# Side-chain changes in a minibinder against a VRR-NUC domain protein

The target was a VRR-NUC domain-containing protein from Bacillota.

Target sequence: MREKDIQNEIRLALNPYAVVFRINVGTFMSETGQFVSTGVPRGFSDLFGVRKSDGKAFFIEVKNEKGRTSKYQDNFLEQMRKNNAIVGVARSGEEAVRIIKEGI

Starting binder sequence: EPTAFTISLDMGDGISVEFTANDPEELLFAARDFERLYRVVYRAFPENPDAGDREALRRLETLLRKIAVKLARLLAELRRRRQ

A model of the two together, with the target as the first chain:
């Protein structure tokens, strides 16, 4: 299953529990042929937002069965966890819901 | 099984933000909490090992402020359509 499809599954599954955002950061090829990335810090999670029950921030990295997090993604999530955000890596809607409902 | 509506905000420079909500009024609650989101990310610096972290933080702050403005505009427009 493609990661995009899993992201959409998760967004649907989380909807009763959270307001979910996704920042699409385009990579432009500059006039010199260099890729230009704009927007967010490296490792920023695929999905983020707030839990509806209490407004607590969450950050969820989405992976398919074969995907693994990079060191940048892992570091970002750990920093968010240290700052009292709900964090996790999810490969399904059910997993994402568990992360949100069980987050402290 | 109805999916909540999804709104896509064009932020310029090839950046867009999508959000999903059950109710347009939820935009208000999301906008309220954006400063909390930024503060969480801001506190991660300087613990981030990337040398470019200060610039990335500045860009993220600008992006979050633009999102908040666009959400506020969208909510005002939706309220205006109700009369």
């Amino acid at each position: 299953m493609r990661e995009k499809d899993i992201q959409n599954e998760i967004r649907l599954a989380l909807n009763p529990y959270a307001v979910v955002f996704r920042i699409n950061v385009g990579t432009f090829m500059s006039e010199t042929g260099q890729f230009v990335s704009t927007g967010v810090p490296r490792g920023f999670s695929d999905l983020f937002g707030v839990r509806k029950s209490d407004g607590k921030a969450f950050f969820i990295e989405v992976k398919n069965e074969k995907g693994r997090t990079s060191k940048y993604q892992d570091n970002f999530l750990e920093q968010m966890r240290k700052n009292n955000a709900i964090v996790g890596v999810a490969r399904s809607g059910e997993e994402a819901v568990r992360i949100i409902k069980e987050g402290i | 099984e109805p999916t909540a509506f999804t709104i896509s905000l064009d932020m310029g420079d090839g950046i867009s933000v999508e959000f999903t909500a059950n109710d347009p009024e939820e935009l208000l609650f999301a906008a309220r909490d954006f400063e909390r989101l930024y503060r969480v990310v801001y506190r991660a610096f300087p613990e981030n090992p990337d040398a470019g972290d200060r610039e990335a933080l500045r860009r993220l702050e600008t992006l979050l402020r633009k999102i908040a403005v666009k959400l506020a505009r969208l909510l005002a427009e939706l309220r205006r359509r109700r009369q």

All structures and binding effects described here were computed, not measured.

## The pairing strand and flanking helices

The first mutant carried V17M/D50E. Binder V17 had rested against target I23, and binder D50 had formed a salt bridge with target R42. The modelled interaction got weaker. No reliable binding geometry emerged, leaving the cause unresolved.

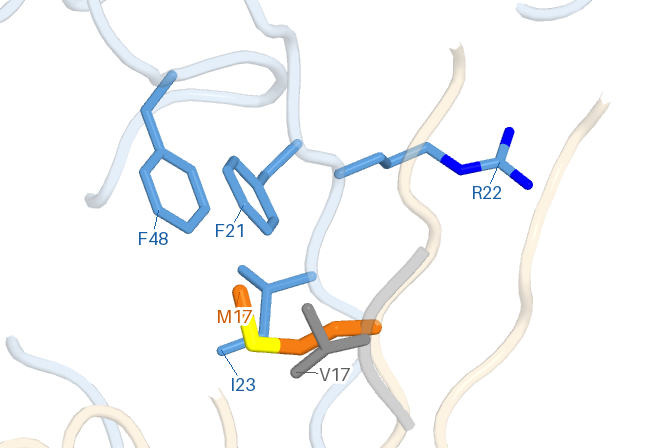
V17M beside target F21, I23 and F48, with the old side chain gray, the new one orange and target residues blue. Here and below, any dashes link polar atoms that lie close in one sampled model; the description keeps to bonds found in a majority of the models.

G14A/L63R altered a loop glycine, backbone-bonded to target G26, and a second-helix leucine touching target I23. The pair was predicted to be deleterious. The complex could not be modelled confidently; lost glycine flexibility or a charge beside a nonpolar surface may have contributed.

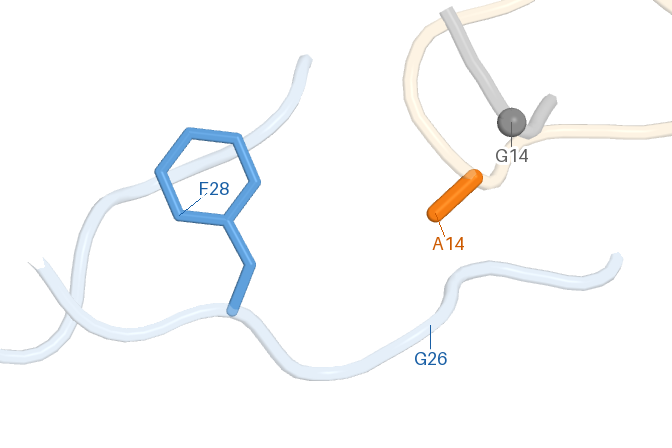
G14A beside target G26 and F28.

In N22L/L60Q, the original asparagine had hydrogen-bonded to target N15, and the leucine had lain against target P41 and F44. By the model, this mutant was less likely to bind. Its placement was uncertain, but polar glutamine plausibly suited that hydrophobic patch poorly.

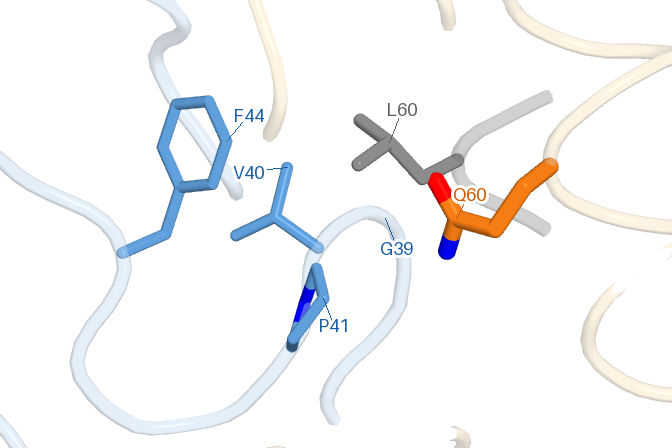
L60Q laid onto the earlier pose, near target V40, P41 and F44.

R43Q/L60F changed the same leucine and an arginine that grazed target N83. The predicted effect was neutral. Binder Q43 remained marginal, while F60 kept the leucine's partners and added target V40; binder A56 lost target P41. The patch apparently tolerated a larger hydrophobic group.

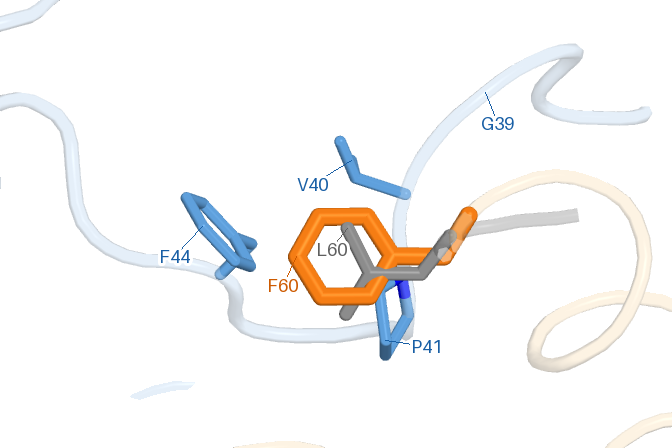
L60F near target V40, P41 and F44.

D13W/V41L replaced a loop aspartate lacking a steady partner and a first-helix valine seated against target F59 and M80. The modelled interface deteriorated, so the starting design remained the baseline. Both changes added bulk, but without a dependable pose neither could be blamed.

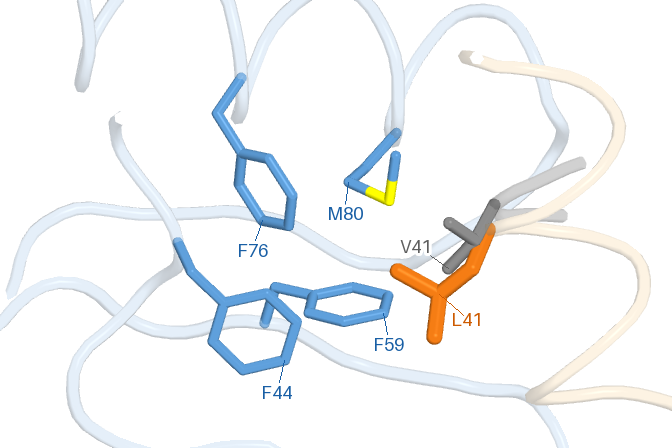
V41L among target F44, F59, F76 and M80.

## The first helix and the strand's charged face

N22S/L37V shortened the asparagine bonded to target N15 and a first-helix leucine contacting target F48, A57 and F59. The modelled interaction got much stronger, and this mutant became the baseline. Binder S22 only brushed target N15, and binder V37 retained target F48. Binder V17, D33 and V40 gained target F21, G55 and A85, respectively. The smaller valine may have let the helix settle closer, although its contribution was not isolated.

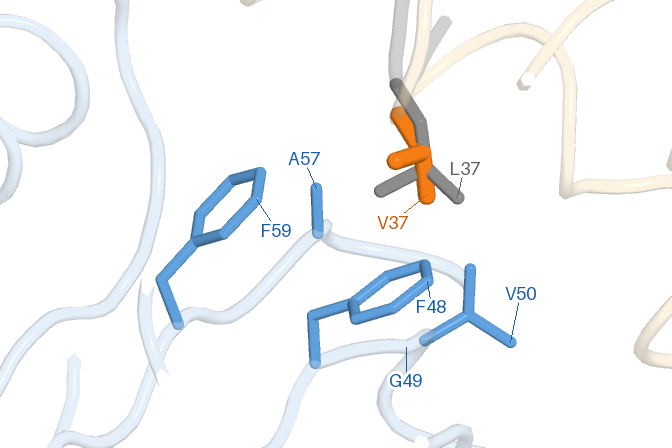
L37V near target F48, A57 and F59.

T20D/R36N followed. In the new baseline, the strand threonine only skimmed target R11, N15, V19 and V20, while the arginine bonded to the backbone of target D54 and touched target G55. The modelled interface improved, and both changes were kept. Binder D20 formed salt bridges with target R11 and R22, as binder E18 lost its bridge to the former. Binder N36 bonded to the backbone of target G55. A carboxylate serving two arginines offered a likely explanation.

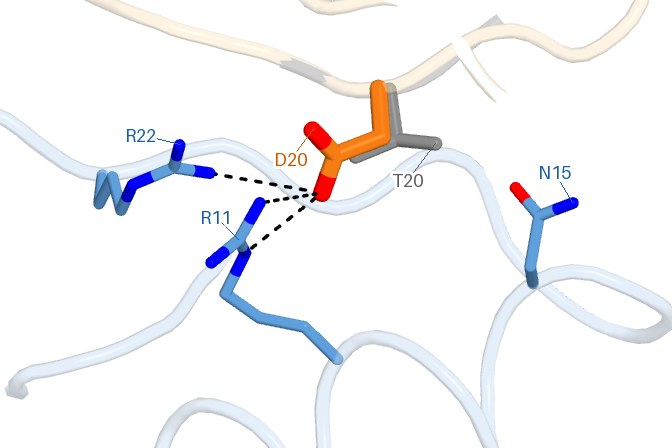
T20D beside target R11, N15 and R22.

E18D/A21V changed a strand glutamate, joined to target R22 through both backbone and side chain, and an alanine with no consistent contact. This combination was predicted to be beneficial and was carried forward. Binder D18 preserved those links and added a hydrogen bond to target N24, while binder V21 scarcely reached target N15. Binder T6 also bonded to target R11, and binder D20 to the backbone of target V20, suggesting closer strand pairing.

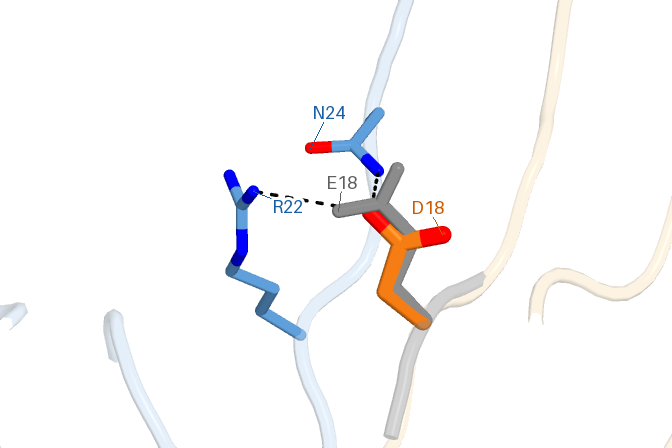
E18D beside target R22 and N24.

## The second helix and neighbouring surfaces

R59N/I67H replaced second-helix residues in slight contact with target T38 and F21, respectively. The modelled interaction got much weaker. Binder N59 grazed target G39, binder H67 found no steady partner, and binder V17 lost target I23. Binder D33 and N36 also parted from target G55. The isoleucine may have supported the binder's own core, with its replacement disturbing contacts elsewhere.

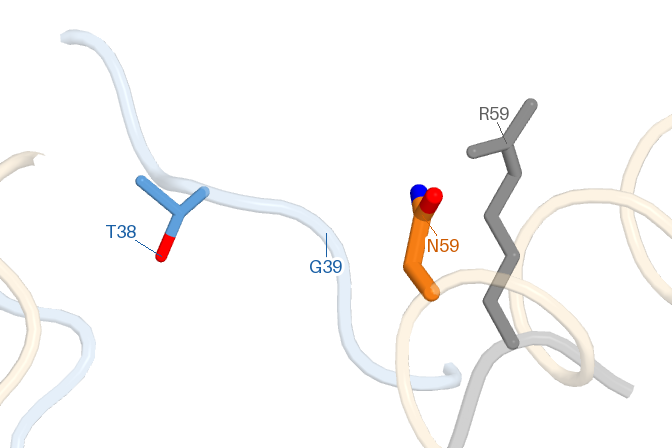
R59N beside target T38 and G39.

In A56Y/L57F, both original residues had touched target P41, and the leucine also met target F76. The model rated the mutant less likely to bind. Binder Y56 added a bond to the backbone of target R42, but binder F57 made no lasting contact, and hydrogen bonds to target R11 and N83 disappeared. The two rings may have been too bulky together.

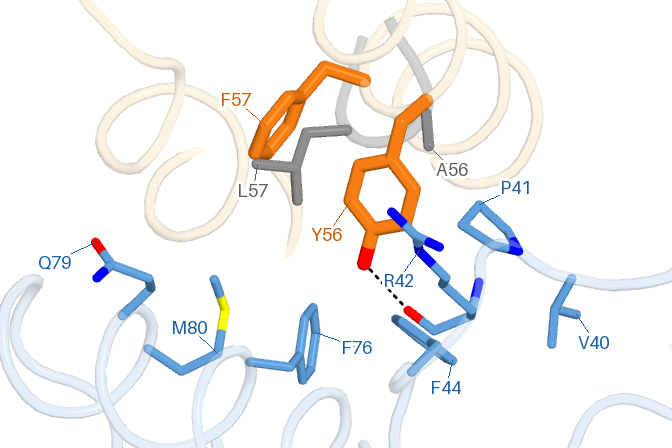
A56Y/L57F near target P41, R42, F44 and F76.

D33I/L63F changed an aspartate lying against target V50 and G55 and a leucine now only brushing target I23 and G39. The predicted effect was deleterious. Binder I33 kept the same partners and F63 engaged target I23 and V40, but binder V37 lost target F48 and binder T6 lost target R11. Added local packing perhaps displaced more useful contacts.

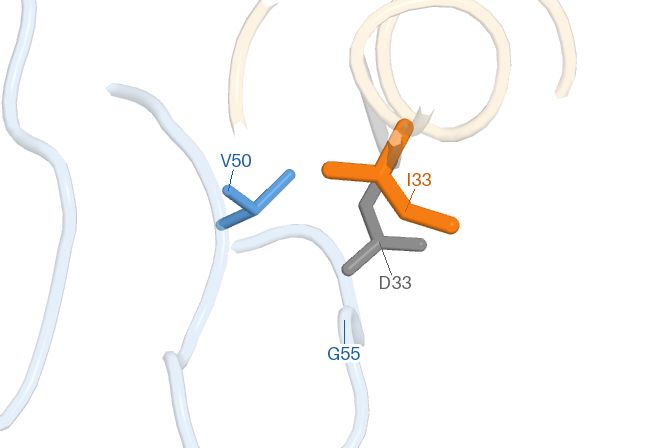
D33I beside target V50 and G55.

S16T/D33K varied that aspartate again, along with a strand serine backbone-bonded to target N24. It was predicted to be neutral, and the baseline stood. Binder T16 added a hydrogen bond to target N24, while binder K33 retained target V50 and G55. Tolerance of the reversed charge suggested that position 33 did not require an acid.

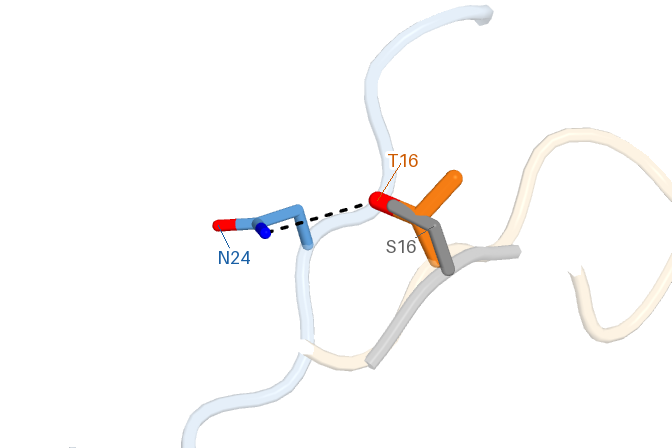
S16T beside target N24.

I15N/L64A replaced a strand isoleucine at the fringe of target I23 and N24 and a second-helix leucine contacting target F48. The modelled interface deteriorated sharply. Binder N15 made only glancing contacts, binder A64 had no steady partner, and binder V17 lost target I23. Removing two large hydrophobic groups probably undermined packing where the binder's core met the target.

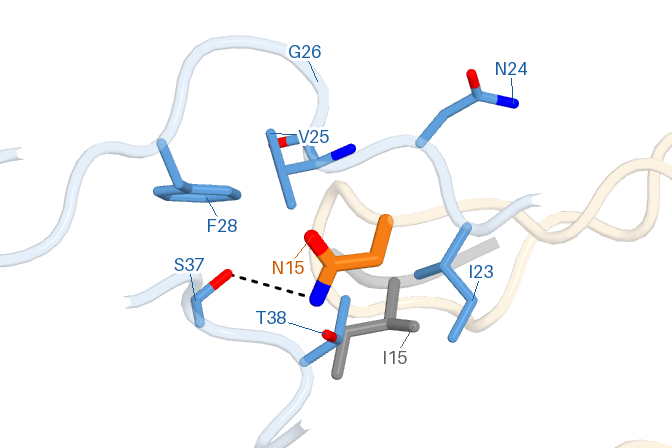
I15N near target I23, N24, G26 and T38.

## The aromatic patch and interface rim

F34M/R59A exchanged a phenylalanine spanning target F21 and F48 and the arginine near target T38. The modelled interaction got weaker. Binder M34 held target F21 but not F48, and binder A59 just reached target G39. Flexible methionine seemed a poor substitute for a ring between two aromatics, though the arginine's loss could also have mattered.

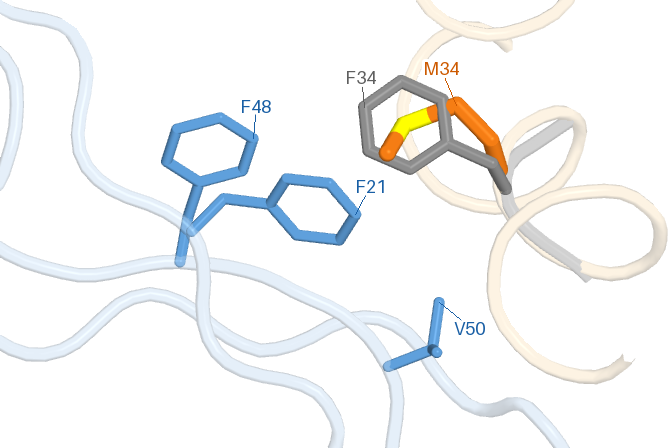
F34M near target F21, F48 and V50.

A4M/E26D changed a loop alanine that hardly reached target N15 and a glutamate salt-bridged to target K52. By the model, the mutant was more likely to bind, and it became the baseline. Binder M4 lay across target R11, L12 and N15, while binder D26 preserved the salt bridge. Binder A30 and N48 gained target V19 and Q79, respectively. The longer methionine plausibly covered unused surface at the rim.

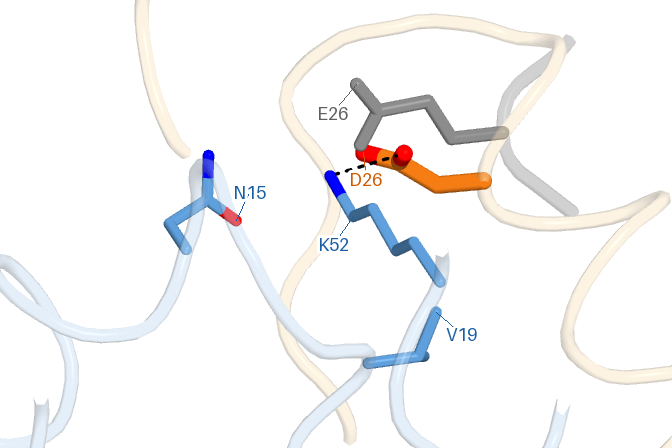
E26D near target N15, V19 and K52.

F19Y/R32M altered a strand phenylalanine resting on target F21 and an arginine grazing target K52. The pair was predicted to be strongly deleterious and was not retained. No trustworthy pose resulted; burying tyrosine's hydroxyl among nonpolar residues was one possible cause.

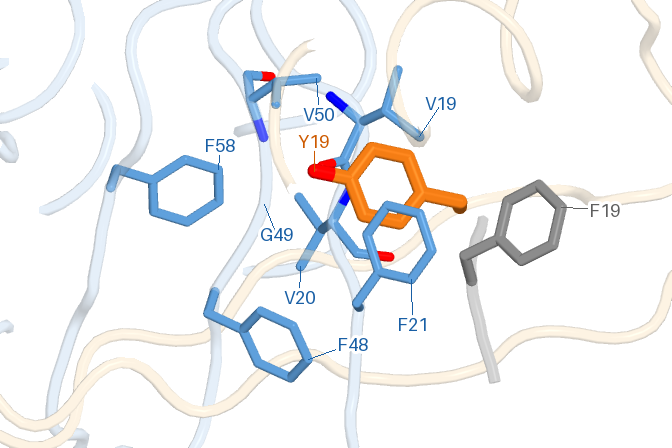
F19Y laid onto the earlier pose, near target V19, F21, F48 and V50.

## The interface as a whole

The best design carried A4M/E18D/T20D/A21V/N22S/E26D/R36N/L37V. Its complex was confidently modelled, and its predicted interaction was much stronger than that of the starting design.

Final binder sequence: EPTMFTISLDMGDGISVDFDVSDPEDLLFAARDFENVYRVVYRAFPENPDAGDREALRRLETLLRKIAVKLARLLAELRRRRQ

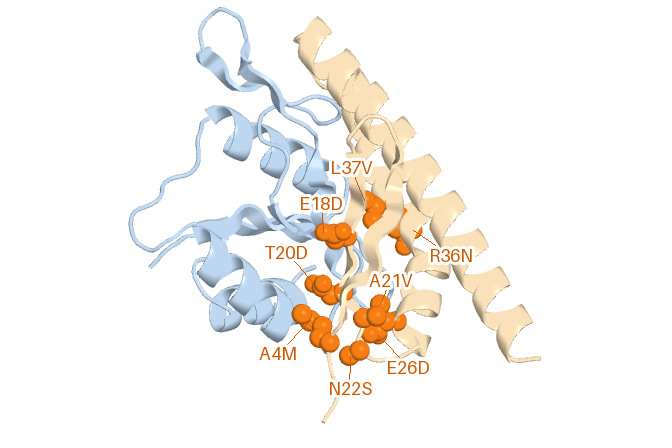
The final complex, with the target pale blue, the binder pale orange and side chains differing from the start as orange spheres.

The predictions favored a binder strand paired with the backbone of target V20, R22 and N24, with aspartates at binder positions 18 and 20 facing the target's R11 and R22 patch. They also favored hydrophobic cover: binder F19, F34, a compact V37 and L64 over target F21 and F48, binder V17 on target I23, and leucine or phenylalanine at binder position 60 against target P41 and F44. At the rim, the preferred design had methionine at position 4 and an acid at position 26 facing target K52.

The predictions disfavored mutants with added polarity at binder positions 15, 19, 60, 63 or 67, a shortened L64, or extra bulk at 17, 41, 56 and 57. Because every change was made in a pair, these preferences for individual positions remained inferences.